The starting design is a 76-residue helical minibinder against an NADH:ubiquinone oxidoreductase 30kDa subunit domain-containing protein from an unclassified Bacteroidota.

Target: MSEHTHDIEFHNFISSDHDVLKYLHNTSDEEIAISIMQNGFRFESRLDYTTDMVSGSDVVQIEYFKLIRKKYGKFTMVLHIGKSIVDKYNLLLKNTVFFFYEVLSQVEPELSQDGESMFVLHPQFVKGYYDHEKKIGIINPKFNPYLDLPEFQQNLQDLSSGKTKI

Starting binder: MTILERAIELIRRRMGDPRRAERAIEILEHYHRRARDAVEDAGDLSPAQARRIVEGVATAVAEFLIDQYNRWARSQ

Structure prediction before any mutation:
Amino acid sequence: MSEHTHDIEFHNFISSDHDVLKYLHNTSDEEIAISIMQNGFRFESRLDYTTDMVSGSDVVQIEYFKLIRKKYGKFTMVLHIGKSIVDKYNLLLKNTVFFFYEVLSQVEPELSQDGESMFVLHPQFVKGYYDHEKKIGIINPKFNPYLDLPEFQQNLQDLSSGKTKI
Amino acid sequence: MTILERAIELIRRRMGDPRRAERAIEILEHYHRRARDAVEDAGDLSPAQARRIVEGVATAVAEFLIDQYNRWARSQ
């Protein structure tokens, strides 16, 4: 019973009544989870390579997510990006090679050890994290998946002009 | 004919932009490997269970990427 209740509570935590893209990231270190809420989610090259995307058919992914948290850690970060922001920046990035999440991120000055660009996704897109041991979700007070900040327009201009290397 | 091969074919058919299709295939292949590694590391799954999980991930990822592409295409 508590395992069924836990699955329902976790599912509810990663869900949204809002129209968002959903990504998960697991860590074993709660201080890393807290830092991601405060500072944003750091990723190398592509968000799609460093997270687990959540499909609308999450039933088929439930067993996979259990394996992932067993392998990578009991703290599941939940990222939500409002589809209205995705649509806006997809349109503005038409005929470019850039991804919308690069606009929603700060590019870091140092490349990775593999020579790839490093990004920090803005913390407003971090809903929080779920602690599978304690069976509780922690909400990020900065969470606002639809807020379109002026800095995103600046990031777009920087990418388009070649001032930001990726 | 594997589920991965069918998912790749579906992406190429559904995504009219070849550059975006190839990027999606790279992502799909990444998650297919990630799922295979996860089931292998678990070590206690039957072959049928392992296959269902890996095929489920490939299907879910392909659906996500195609939906993303369709949303982008509508914005053009």

Helix 2 runs along target R46 to M53 and on to Y64, L67 and K71. Helix 3 shares part of that surface, then passes target Y23 and L21 to reach K83 through K94. Target residues are labelled as such throughout, and all others are the binder's. Every structure and binding outcome here is computed, not measured.

## Mutant 1

I27->V/H30->F/Y31->K changes three helix 2 residues. I27 rests on target D48 and Y49, H30 hydrogen-bonds to the target Y49 backbone, and Y31 lies across target D48 and T51 to M53. The modelled complex shows improved binding, making this the parent sequence.

V27 and F30 both pack on target Y49, while K31 hydrogen-bonds to the backbone of target D48, Y49 and T51. Lysine plausibly suits this acidic loop, though no mutation is isolated.

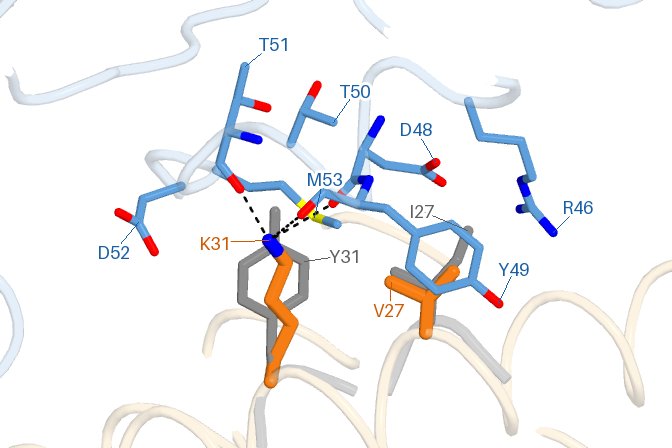
Y31->K and I27->V beside target D48 to M53, with old side chains gray, new ones orange and target residues blue. In every panel, a dashed line is a polar contact in that particular model; the text follows the consensus of the predictions, so the two can differ.

## Mutant 2

V27->I/K31->H/N70->D/R71->W alters both loop contacts, the non-contacting N70, and R71, which pairs with target D87. In silico, affinity should not change.

H31 keeps one backbone bond, to target D48. I27 and H31 reach target M53, and W71 leans on target D87, so new packing may offset the lost polar contacts.

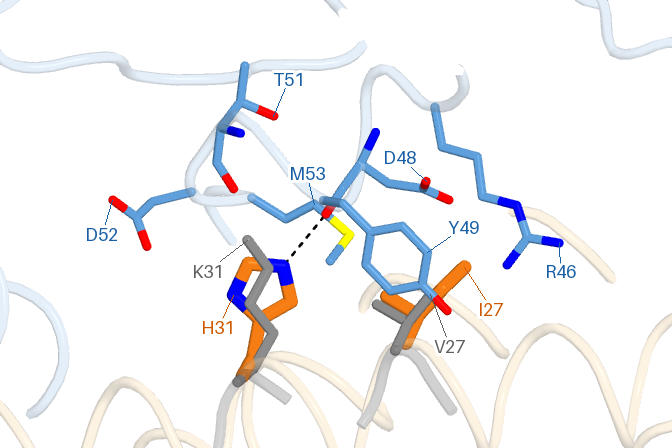
K31->H and V27->I near target D48, Y49 and M53.

## Mutant 3

E26->L/A38->Q/E63->L replaces marginal contacts: E26 with target Y49, A38 with target Y64 to K71, and E63 with target S55. The prediction is a probable wash.

Q38 settles against target Y64, L67 and I68, and D67 pairs with target K83. R34 loses its bond to target Y72, however, and the changes perhaps cancel.

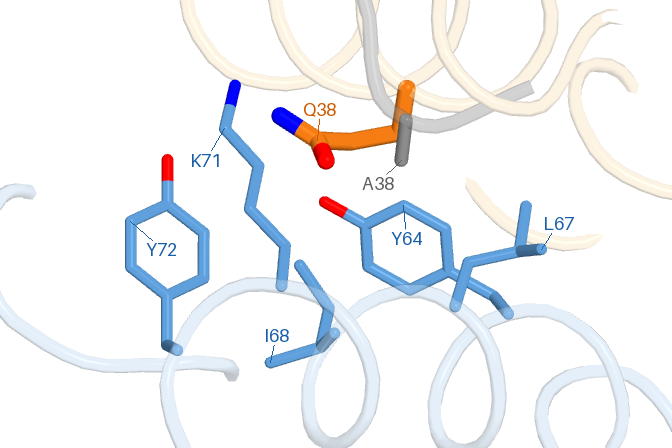
A38->Q facing target Y64, L67 and I68.

## Mutant 4

In D44->L/F64->Y/R71->H, the outgoing D44 grazes target K70, F64 sits on target Y23, M53 and S55, and R71 pairs with target D87. Modelled binding is severely impaired.

Y64 hydrogen-bonds to target Y23, but H71 forms no salt bridge and L65 leaves target M53. Since mutant 2 tolerates losing that bridge, the added hydroxyl is a suspect.

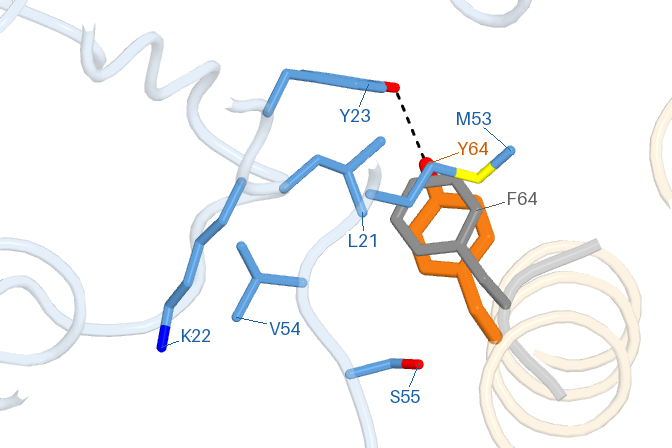
F64->Y near target Y23 and M53.

## Mutant 5

V27->T/E63->D changes a contact with target D48 and Y49 and a faint one with target S55. Computed affinity should stay about the same.

Both replacements keep those contacts, probably because threonine matches valine's shape and position 63 is peripheral.

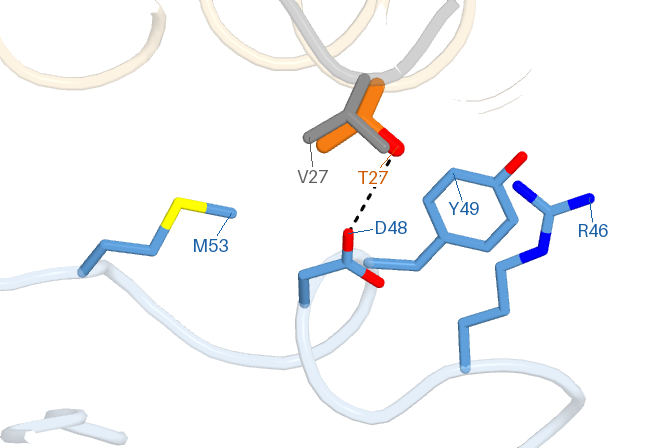
V27->T against target D48 and Y49.

## Mutant 6

V27->T/E55->D/E63->D/D67->E repeats that pair and adds two positions with no steady target contact. This is a probable improvement and becomes the parent sequence.

E67 forms a salt bridge with target K83. Elsewhere R20, R23 and E26 engage target F99, Y101 and R46, respectively. The repeated pair is neutral alone, so the additions likely matter, perhaps through glutamate's longer reach, although mutant 3 makes a similar bridge without a net gain.

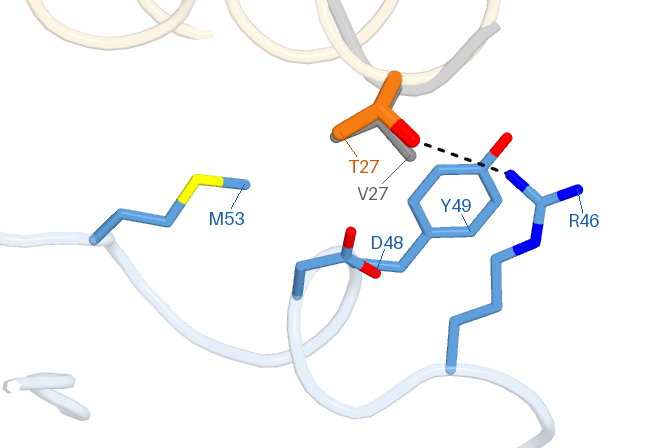
V27->T beside target R46, D48 and Y49.

## Mutant 7

D37->Y/R71->E replaces D37, which only brushes target K71, and reverses the charge of R71, which lies between target K83 and D87. The predicted complex shows impaired binding.

Y37 gains nothing. E71 pairs with target K83 but now faces a like charge in target D87. The distant R20 and R23 also lose contacts, so the cost may not be purely local.

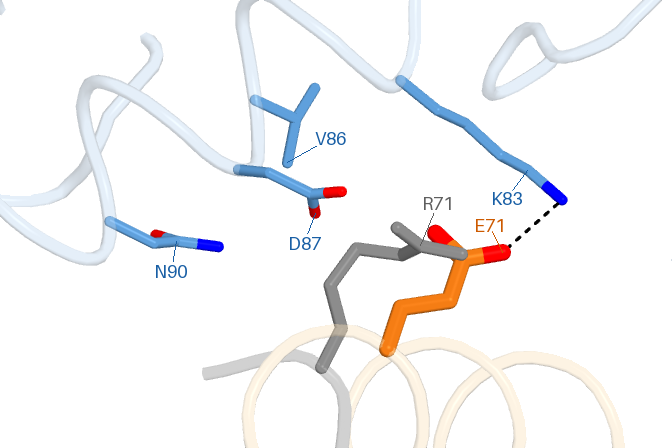
R71->E between target K83 and D87.

## Mutant 8

K31->A/R52->E/I53->W removes the lysine's backbone bonds, a faint contact with target V60, and the packing of I53 on target E63, Y64 and L67. In silico, affinity should fall sharply.

The model cannot place this binder reliably, leaving no contacts to interpret. Tryptophan may be too bulky for the isoleucine's site.

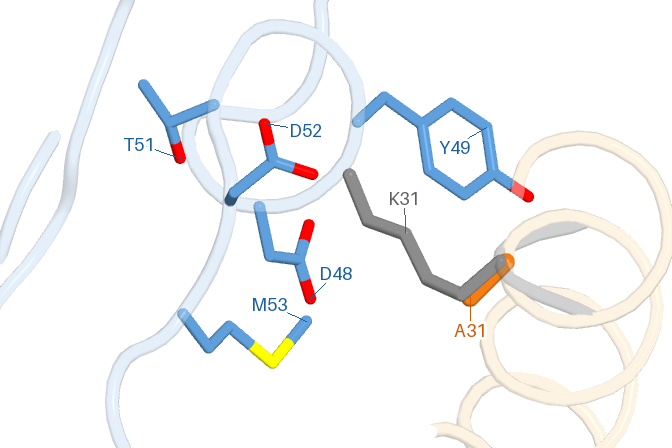
K31->A near target D48 to M53, with the mutant laid onto the parent's pose.

## Mutant 9

R23->D/K31->L/D41->S/F64->K changes R23 on target R46, F99 and Y101, K31 on the loop backbone, D41 on target K71, and F64 on target Y23 and M53. A large impairment is predicted.

D23 pairs with target R46 and S41 hydrogen-bonds to target K71, but L31 and K64 pack only on target M53. Charge in place of the phenyl ring is one plausible cost among several.

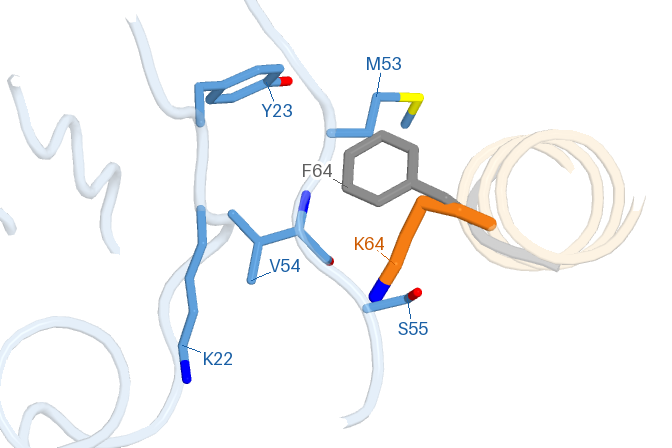
F64->K near target Y23 and M53.

## Mutant 10

K31->H/A35->L/D44->E revisits the loop-binding lysine, along with A35 on target Y64 and D44 near target K70. Modelled binding weakens.

H31 behaves as in mutant 2 and E44 gains a salt bridge with target K70. L35 still touches target Y64, but I53 loses target L67, suggesting that leucine crowds this patch.

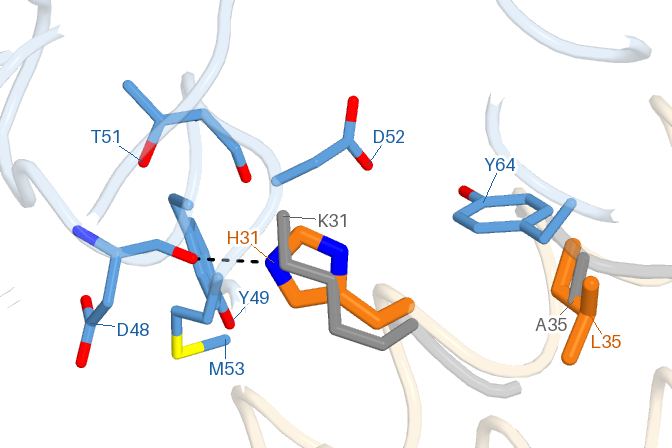
K31->H and A35->L with target D48, M53 and Y64.

## Mutant 11

F64->Y/R71->K makes conservative swaps against target Y23 and M53 and target K83 and D87. Computed affinity should drop steeply.

Y64 again hydrogen-bonds to target Y23, this time without packing on it. K71 loses the salt bridge and stays near the positive target K83. Both tyrosine mutants fare badly, which points to the hydroxyl, but both also change position 71.

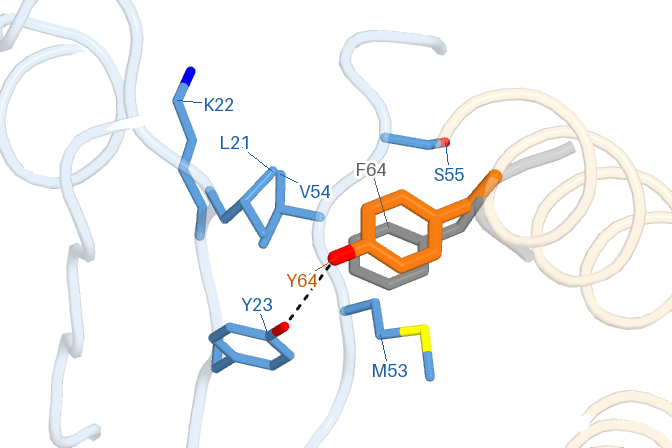
F64->Y beside target Y23 and M53.

## Mutant 12

A35->M/I53->M changes two residues that share target Y64, with I53 also touching target E63 and L67. The probable result is a large impairment.

The methionines keep those partners, yet L45 comes off target L67 and L65 off target M53. Longer side chains may prop the interface apart.

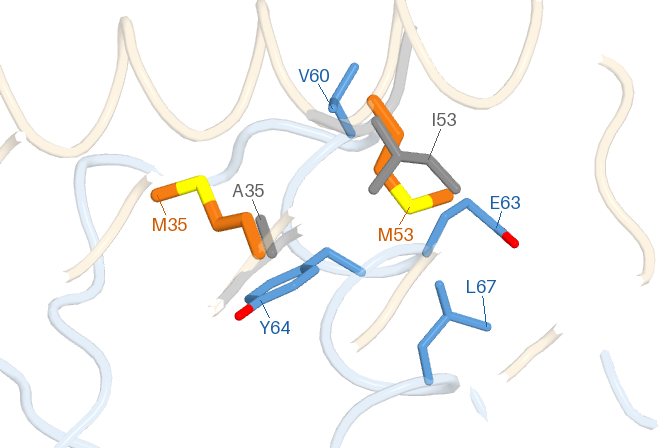
I53->M and A35->M around target E63, Y64 and L67.

## Mutant 13

R52->H/A60->N replaces R52, just touching target V60, and A60, which contacts target S55 and Q61. The modelled complex shows unchanged binding.

H52 packs on target V60 and N60 switches to a hydrogen bond with target D58, apparently an even trade.

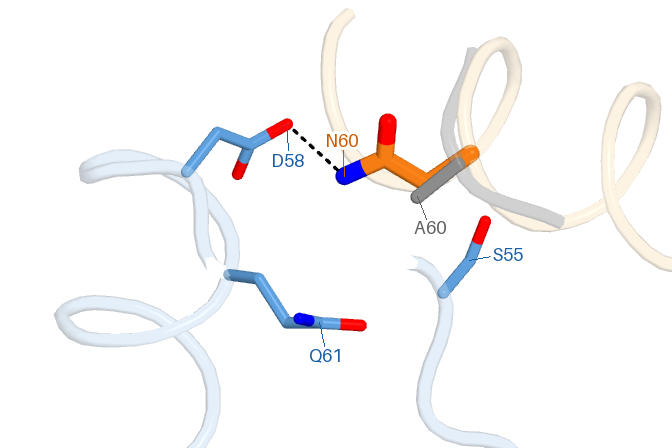
A60->N near target S55, D58 and Q61.

## Mutant 14

K31->S/L45->V/L65->E alters the loop-binding lysine, L45 on target L67, and L65 on target M53. In silico, affinity should hold steady.

V45 keeps its contact, while S31 and E65 only skim target M53. T27 now packs there, and R19 and R23 reach target V97, which may compensate. The lysine's backbone bonds therefore look dispensable in this combination.

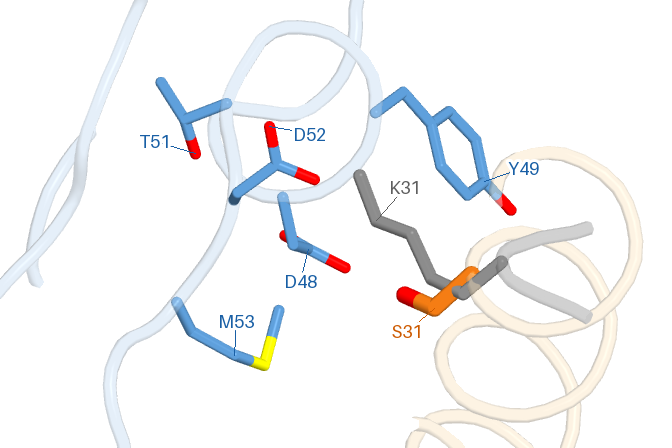
K31->S beside target D48 to M53.

## Mutant 15

R23->Q/F64->T replaces R23 on target R46, F99 and Y101 and F64 on target Y23 and M53. The model indicates a probable impairment.

Q23 retains only target F99, and T64 only target M53. Both shorter side chains cover less surface, so either could be responsible.

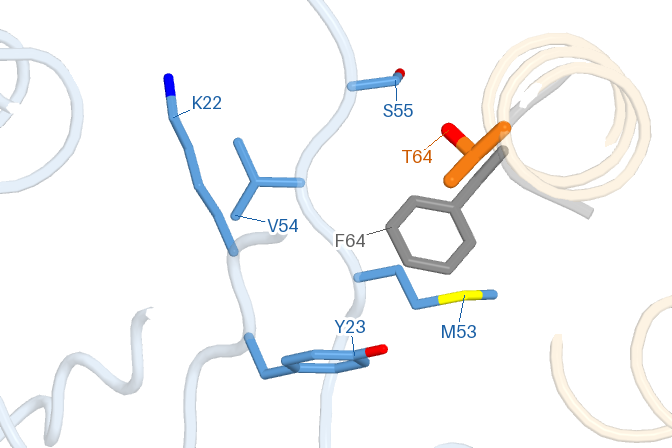
F64->T near target Y23 and M53.

## Mutant 16

R20->F/A35->I/L65->Y changes the residues resting on target F99, Y64 and M53, respectively. Predicted binding is greatly impaired.

F20 makes no steady contact, and R23 loses its bond to target Y101. Y65 adds a hydrogen bond to target D48, while I35 stays on target Y64. Crowding at position 35 would fit the leucine and methionine results, though it is never tested alone.

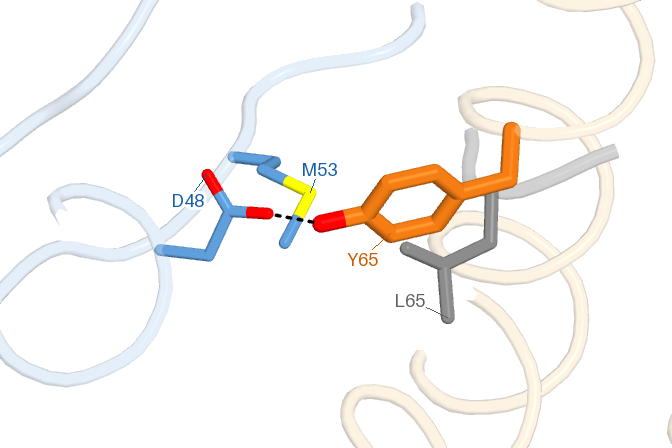
L65->Y with target D48 and M53.

## Mutant 17

A21->R/Q68->L changes A21, which has no steady target contact, and Q68, which lies on target L21. In silico, affinity should rise, and this becomes the parent sequence.

L68 packs on target F100, F64 picks up target L21, and R19 reaches target V97. R21 makes no lasting contact, so leucine joining a hydrophobic cluster is the likelier explanation.

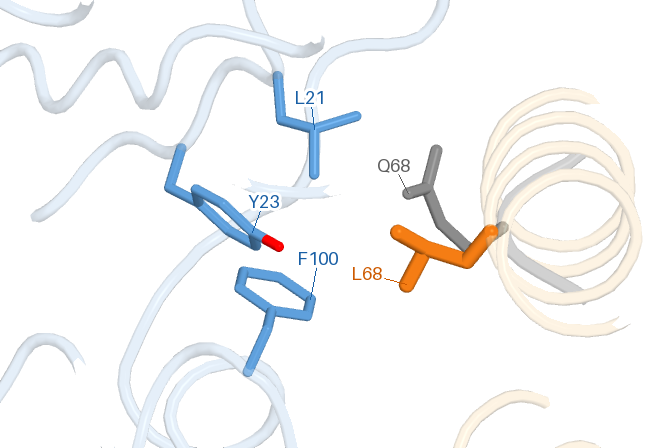
Q68->L among target L21, Y23 and F100.

## Mutant 18

I3->E/M15->I/D63->E changes two residues away from the interface and one that grazes target S55. The prediction is a probable impairment.

E63 hydrogen-bonds to target S55, while R20 and R23 trade packing on target F99 and R46 for backbone bonds elsewhere. The contacts give no clear explanation for the loss.

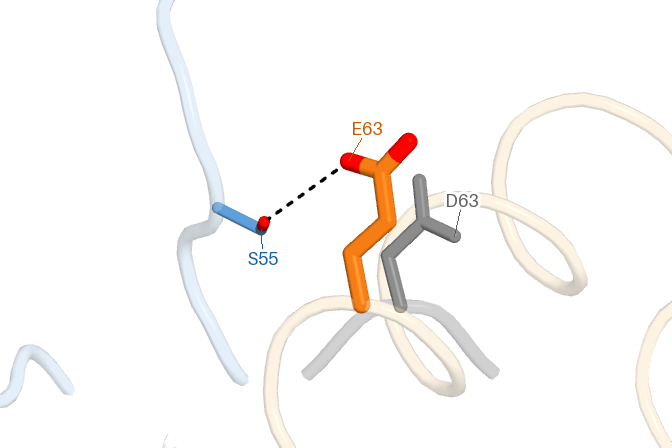
D63->E beside target S55.

## The resulting design

The best design is mutant 17, which also carries the mutations of mutants 1 and 6. It has a confidently modelled interface and is predicted to bind far better than the start.

Final binder: MTILERAIELIRRRMGDPRRRERAIETLEFKHRRARDAVEDAGDLSPAQARRIVDGVATAVADFLIELYNRWARSQ

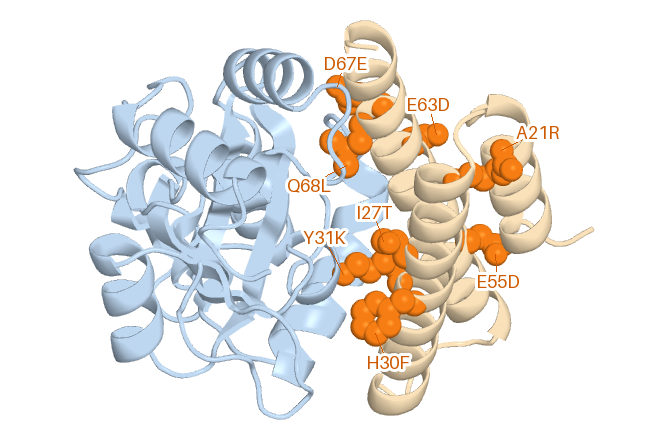
The final complex, with the target pale blue, the binder pale orange and side chains that differ from the start as orange spheres.

## What the target wants

The predictions favor two hydrophobic patches, although the evidence comes from combined mutations. One puts phenylalanine at binder 64 and leucine at 68 against target L21, Y23, M53 and F100. The other fits alanine at 35 and isoleucine at 53 against target Y64, with I53 also covering target L67.

Along the target D48 to T51 loop, the favored design has a compact residue at 27, phenylalanine at 30 and lysine at 31, though histidine or serine at 31 can be tolerated. Around the edges, it keeps R20 and R23 on target F99, and pairs E26, R34, D41, E67 and R71 with target R46, D52, K71, K83 and D87, respectively.

The predictions argue against enlarging position 35, putting longer side chains at 53, or placing tyrosine, lysine or threonine at 64. An extra hydrogen bond or salt bridge is little reason to accept a mutation if the surrounding packing suffers.